# Single substitutions in a minibinder against a cupin

The binder covered a surface of the cupin formed by an exposed strand with its flanking loops, a neighbouring tyrosine-bearing loop and the amino terminus. The 87-residue minibinder met this surface mainly through its first helix and its third and fourth strands.

Target sequence: MDFPFLEEKVGNRLFLREFRENVDSDELIWHQDREDRIVTVVEANGWKLQMDNELPVLLKEGSVYSIPAYVYHRVIKGFGRLLVQVEKKT

Starting binder: MTIEEIFKLIRKFLTELFKEGKEKKEIFRELKEFLREVFKKEGEILEIEEDENLLKVEVVLNDGKRYILFFKFDEDGSLGLLYKKIN

This is the structural model for those sequences.
Amino acid sequence: MDFPFLEEKVGNRLFLREFRENVDSDELIWHQDREDRIVTVVEANGWKLQMDNELPVLLKEGSVYSIPAYVYHRVIKGFGRLLVQVEKKT
Amino acid sequence: MTIEEIFKLIRKFLTELFKEGKEKKEIFRELKEFLREVFKKEGEILEIEEDENLLKVEVVLNDGKRYILFFKFDEDGSLGLLYKKIN
């Protein structure tokens, strides 16, 4: 099993992350991180973010979402690819 | 319990371990012990495969449904999990 995205470092602590259009929804895993993350949506059509114990929310292009450390989360597949910028805070 | 309910328990258990700052080996060790306790009641563990960054556990539930559970560390230390149904 591999994580279901491609990732490119584009700056200090800044990453561009792509979930391909053809990703299998069953591979969109729950995961948690040891540090907070700020996610900026670059491209999304119908993709959702679900935080553990919460209802999914629609990801809107240009919007910013905070994901706290240690909270499990996943994305839910929409149409096209999902492209996000991730800032990892220490 | 359903596999989804078991996975909710697993996510809760792992959240506690991550907050404690446990290392990968200790997380996998404690997770294996937790899974053994869960599957004493909810079914049976058929196989465990482990390397440094991946724990793979095949189980059968009391209703006969079989799953492979995957637990993987990413290069940045993130811990992901999923299950796949076999039958």

All structures and binding outcomes here were computed, and none was measured. Each mutant was compared with the template, meaning the best design up to that point.

## 1. Leucine 14 to arginine

The leucine 14 to arginine mutant was assessed against the template, and its predicted binding was far worse. Leu14, in the first helix, had rested against target Tyr72 and shared a hydrogen bond with target Gln32 through backbone. The mutant could not be docked reliably, perhaps because a long, charged side chain fitted poorly beside the tyrosine ring.

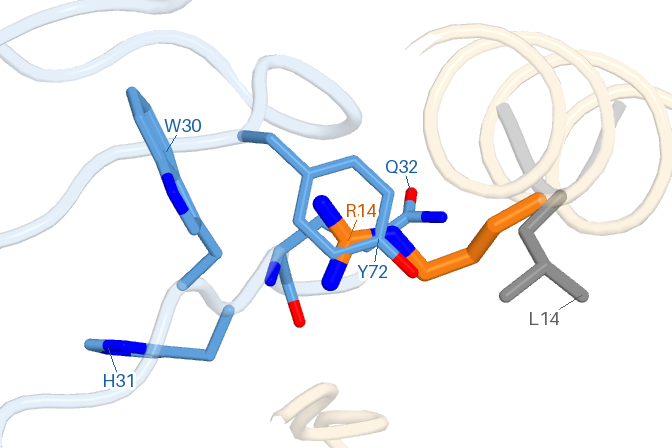
Leucine 14 to arginine, overlaid on the template's pose, with the old side chain gray, the new one orange, and target Trp30, His31, Gln32 and Tyr72 blue. Each close-up shows one of several predicted models, with close polar atoms joined by dashes; the description keeps to bonds found in a majority of the models.

## 2. Leucine 81 to methionine

With leucine 81 changed to methionine, predicted affinity rose sharply. This fourth-strand residue kept its backbone pairing with target Trp30 and its packing against target Tyr72, but no longer packed against Trp30. The contacts did not explain the gain, although flexible, unbranched methionine may have settled more easily beside the rings. This mutant became the template.

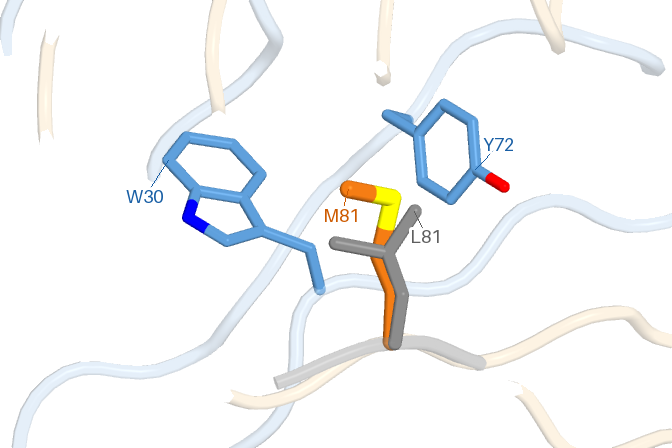
Leucine 81 to methionine, with target Trp30 and Tyr72.

## 3. Arginine 11 to lysine

Arginine 11 to lysine gave a large loss in predicted affinity. Like arginine, lysine at this first-helix position lay against target Trp30, Asp52 and Tyr72 and formed a salt bridge with Asp52. Elsewhere, some contacts appeared, but binder Leu14 lost its hold on target Gln32 and Tyr72, and binder Lys72 lost its salt bridge to target Asp2. Charge alone seemed insufficient, suggesting that arginine's flat guanidinium group helped seat the helix.

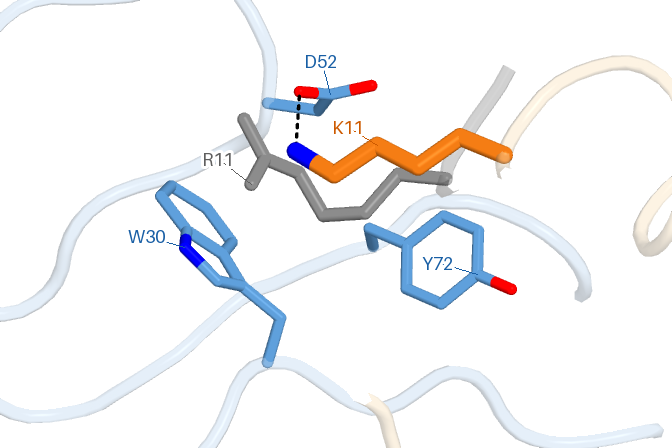
Arginine 11 to lysine, with target Trp30, Asp52 and Tyr72.

## 4. Phenylalanine 18 to glutamate

After substitution of phenylalanine 18 to glutamate, the binder was expected to bind much more loosely. Phe18, in the first helix, had covered target Gln32, Asp33, Arg34 and Tyr70. Glutamate still reached Gln32 and Tyr70 and formed a salt bridge with Arg34, but left Asp33, while binder contacts with target Glu27 also disappeared. The new charge pair probably could not replace a broad nonpolar surface.

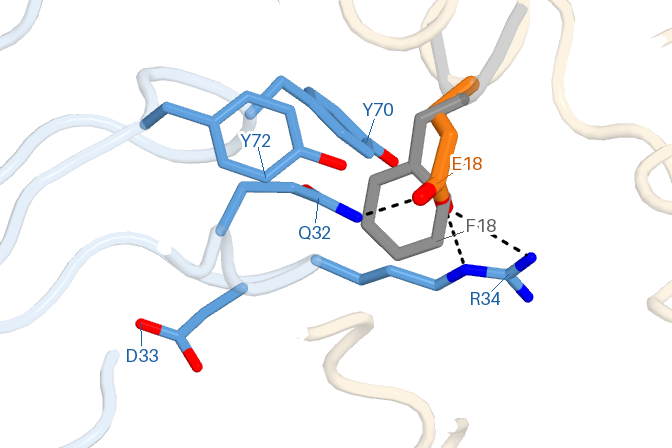
Phenylalanine 18 to glutamate, with target Gln32, Asp33, Arg34, Tyr70 and Tyr72.

## 5. Leucine 14 to lysine

The leucine 14 to lysine mutant was predicted to bind far less strongly than the template. No dependable pose emerged, so its contacts were unknown. As with arginine, a charge was probably unwelcome where leucine had met the ring of target Tyr72.

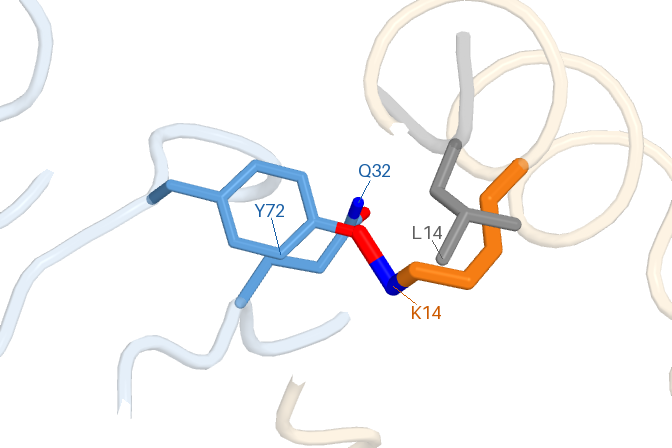
Leucine 14 to lysine, with target Gln32 and Tyr72.

## 6. Leucine 14 to valine

Set against the template, leucine 14 to valine was judged far worse in modelled binding. Its placement was also uncertain. Valine is nonpolar but shorter, and its branching near the backbone is less suited to a helix. Together, the substitutions here suggested that packing against target Tyr72 needed leucine's reach and shape as well as its hydrophobicity.

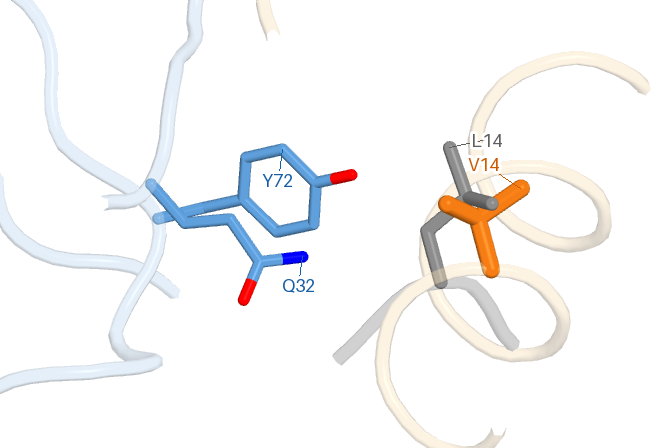
Leucine 14 to valine, with target Gln32 and Tyr72.

## 7. Leucine 79 to aspartate

Under leucine 79 to aspartate, computed affinity fell steeply. Leu79, in the fourth strand, had paired its backbone with that of target Gln32. Aspartate preserved this pairing and added hydrogen bonds with target His31, Gln32 and Tyr72. However, binder Leu14 lost its bond to Gln32, and binder Phe18 drew away from target Asp33. The cost of partly burying a carboxylate may have outweighed the added bonds.

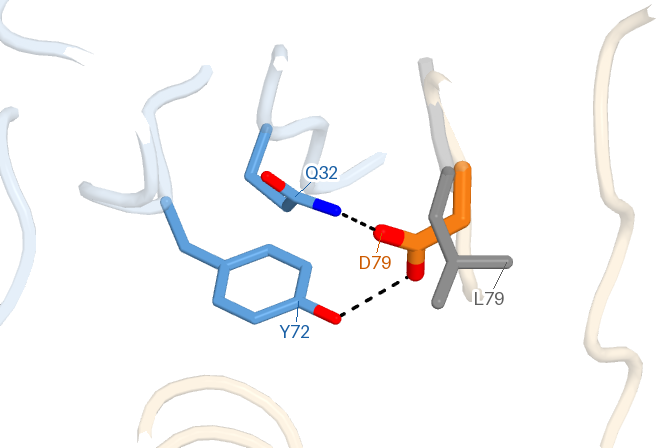
Leucine 79 to aspartate, with target Gln32 and Tyr72.

## 8. Isoleucine 27 to arginine

Isoleucine 27 to arginine brought a large drop in expected affinity. Ile27, in the second helix, had only grazed target Arg34, and the mutant had no reliable docked position. Repulsion between the arginines or disturbed packing within the binder could have been responsible.

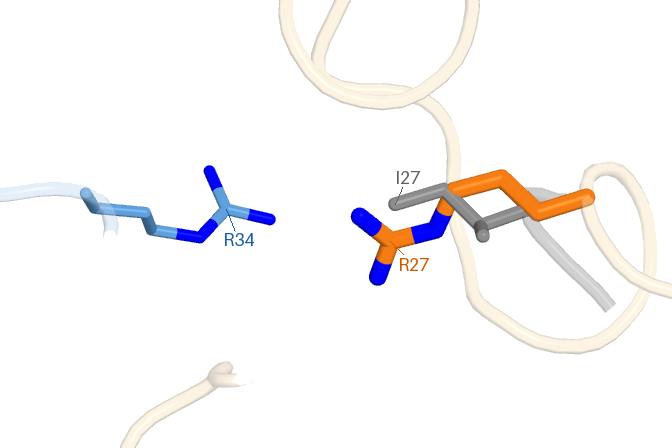
Isoleucine 27 to arginine, with target Arg34.

## 9. Threonine 15 to isoleucine

After threonine 15 was changed to isoleucine, the binder was predicted to hold much more loosely. Thr15, in the first helix, had lightly brushed target Gln32, Tyr70 and Tyr72. The mutant's complex could not be modelled with confidence. A bulkier side chain without a hydroxyl may have crowded this partly polar site.

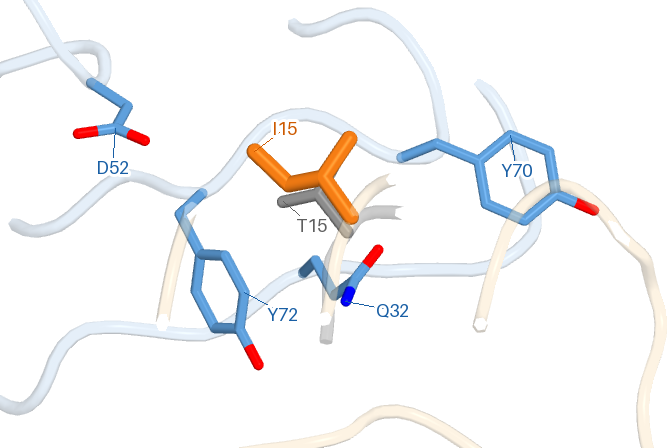
Threonine 15 to isoleucine, with target Gln32, Asp52, Tyr70 and Tyr72.

## 10. Arginine 11 to leucine

The arginine 11 to leucine mutant bound far less strongly than the template in the prediction. No trustworthy pose was found. Leucine could not form the salt bridge to target Asp52 and offered less reach toward target Trp30 and Tyr72. Given the lysine result, both arginine's charge and its shape appeared to matter.

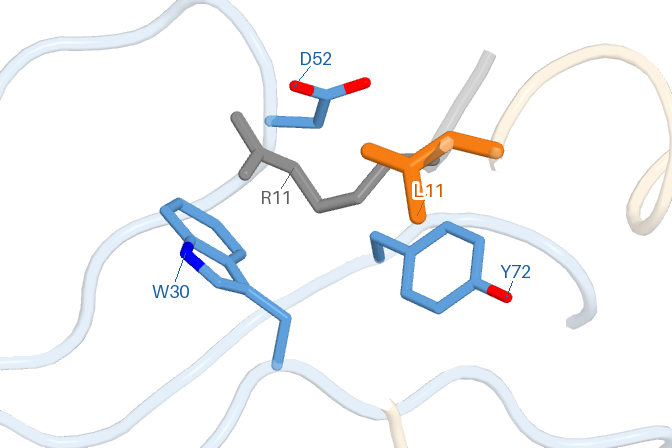
Arginine 11 to leucine, with target Trp30, Asp52 and Tyr72.

## 11. Phenylalanine 71 to leucine

Phenylalanine 71 to leucine was compared with the template, and its computed binding was much worse. Phe71, in the third strand, had only marginal contact with target Met1, and leucine made no consistent contact. Binder Leu14 lost its interactions with target Gln32 and Tyr72, and binder Ser78 stopped packing against target Asp33. These indirect losses suggested that the ring supported the binding face from within the fold.

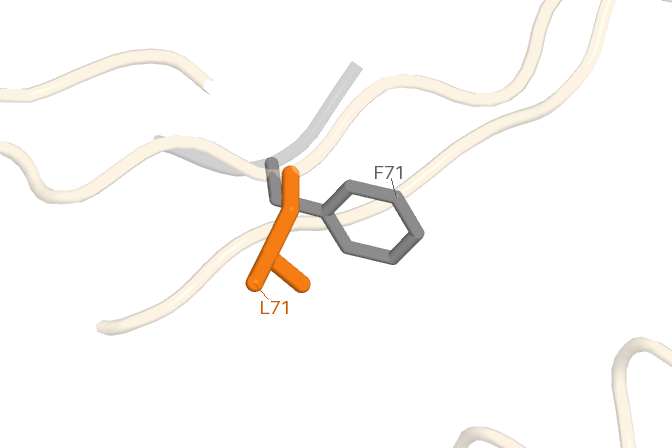
Phenylalanine 71 to leucine, with no target residue close enough to be drawn.

## 12. Glycine 21 to tryptophan

With glycine 21 changed to tryptophan, predicted affinity went down markedly. Gly21, in the loop after the first helix, had scarcely reached target Arg34. Tryptophan packed against Arg34 and hydrogen-bonded to target Tyr70. Although other hydrogen bonds formed, binder Arg11 lost its packing against target Trp30 and Asp52, and binder Leu14 its bond to target Gln32. The large ring may have shifted the helix.

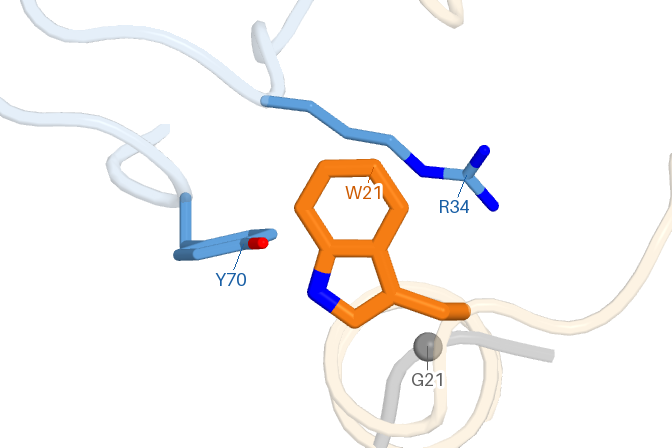
Glycine 21 to tryptophan, with target Arg34 and Tyr70.

## 13. Threonine 15 to serine

Threonine 15 to serine gave a gain in predicted affinity. Where threonine had made only glancing contacts, serine hydrogen-bonded to the backbone of target Tyr70. Binder Leu79 also gained a hydrogen bond, through backbone, with target Tyr72, although peripheral contacts with target Phe3 and Glu27 were lost. Removing the methyl group probably let the hydroxyl approach the loop, consistent with the result for bulkier isoleucine. Ser15 joined Met81 in the template.

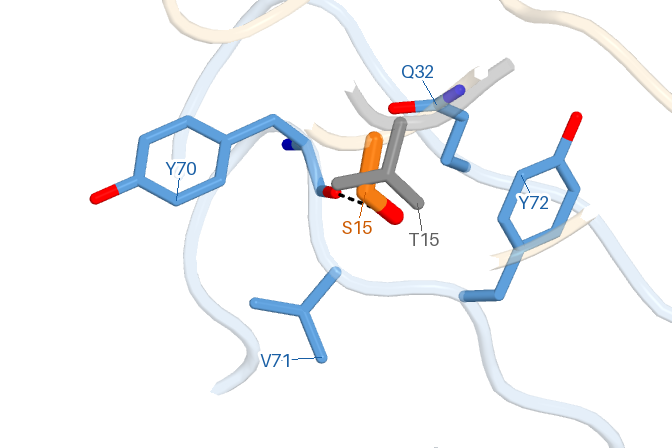
Threonine 15 to serine, with target Gln32, Tyr70, Val71 and Tyr72.

## 14. Leucine 82 to lysine

After substitution of leucine 82 to lysine, the binder was expected to bind more tightly. Lysine at this fourth-strand position retained leucine's packing against target Met1 and Ile29 and added a salt bridge to target Glu27. Its hydrocarbon stem apparently served the nonpolar contact while its charged tip reached the acidic edge. Lys82 was carried into the template.

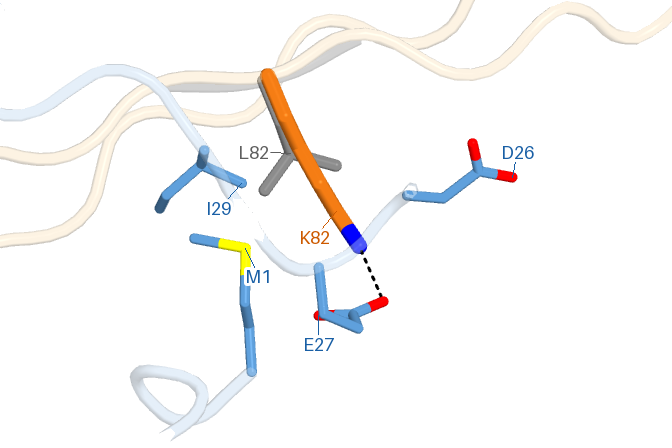
Leucine 82 to lysine, with target Met1, Asp26, Glu27 and Ile29.

## 15. Leucine 79 to methionine

The leucine 79 to methionine mutant was predicted to bind less strongly than the template. Backbone pairing with target Gln32 persisted, but the hydrogen bond with target Tyr72 disappeared, as did the packing of binder Phe18 against target Asp33. Leucine's branched shape may have positioned the strand and nearby helix better.

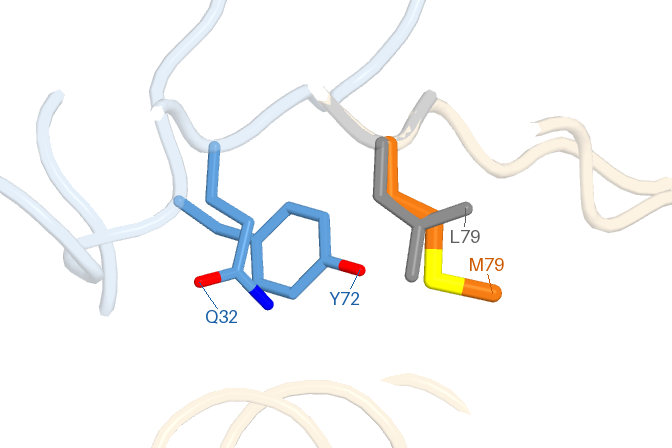
Leucine 79 to methionine, with target Gln32 and Tyr72.

## 16. Phenylalanine 18 to methionine

Phenylalanine 18 to methionine was judged about equivalent to the template in modelled binding. Methionine lay against target Gln32, Arg34 and Tyr70 but not Asp33. Binder Lys22 lost its bond to Arg34, and binder Phe70 its contact with target Met1. In light of the glutamate result, nonpolar bulk seemed more important here than aromaticity. The template kept Phe18.

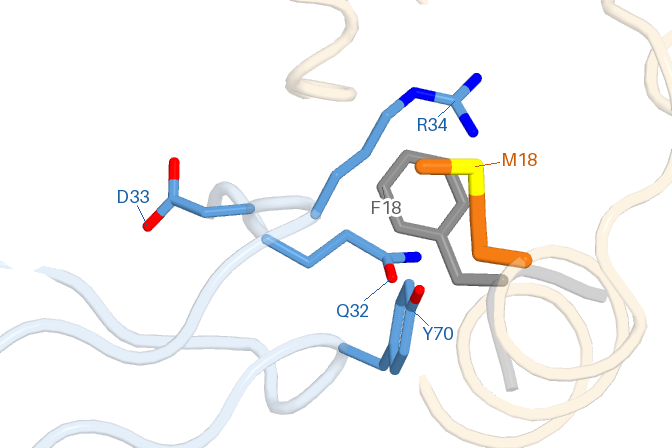
Phenylalanine 18 to methionine, with target Gln32, Asp33, Arg34 and Tyr70.

## 17. Leucine 79 to proline

Under leucine 79 to proline, predicted affinity dropped sharply. Proline packed against target Gln32 and kept the bond with target Tyr72, but lost the backbone pairing with Gln32, probably because it lacks an amide hydrogen. Binder contacts with target Met1, Arg34 and Arg37 were lost as well.

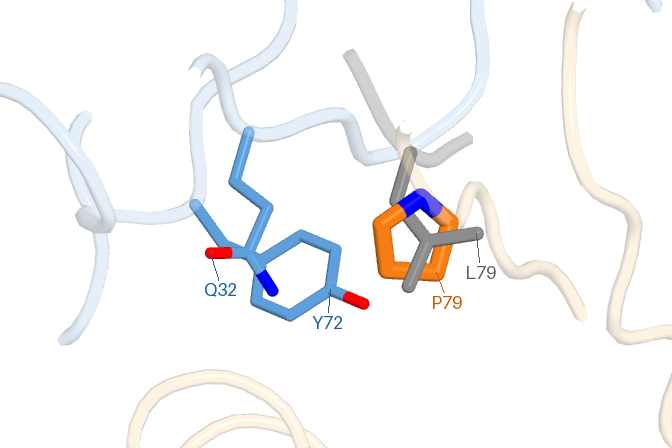
Leucine 79 to proline, with target Gln32 and Tyr72.

## The best design and what the target favored

The best design was mutant 14, which combined leucine 81 to methionine, threonine 15 to serine and leucine 82 to lysine. It was predicted to bind far better than the starting design, with a confidently modelled interface.

Final binder: MTIEEIFKLIRKFLSELFKEGKEKKEIFRELKEFLREVFKKEGEILEIEEDENLLKVEVVLNDGKRYILFFKFDEDGSLGMKYKKIN

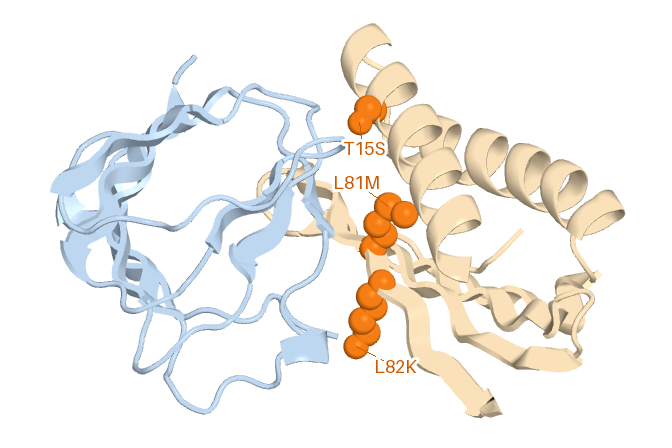
The final complex, with the target pale blue, the binder pale orange and the side chains that differ from the start as orange spheres.

The predictions favored a helix and an adjacent strand fitted closely around target Trp30, Gln32, Tyr70 and Tyr72. On the binder's helix, they preferred arginine at 11 to pair with target Asp52, leucine at 14 against Tyr72, a small hydroxyl side chain at 15 to reach the Tyr70 backbone, and phenylalanine or methionine at 18. On the strand, they preferred leucine at 79 and methionine at 81, paired through their backbones with Gln32 and Trp30, and lysine at 82 to reach target Glu27. Binder Lys72 and Asp76 supplied further salt bridges, to target Asp2 and to Arg37 and Lys88 respectively, but were not varied.

The predictions argued against charge at binder positions 14, 18 and 79, added bulk at 15 and 21, and proline in the paired strand. They also favored retaining binder Ile27 and Phe71 despite their minimal contact with the target. New contacts generally did not pay when they came at the expense of the helix's existing fit.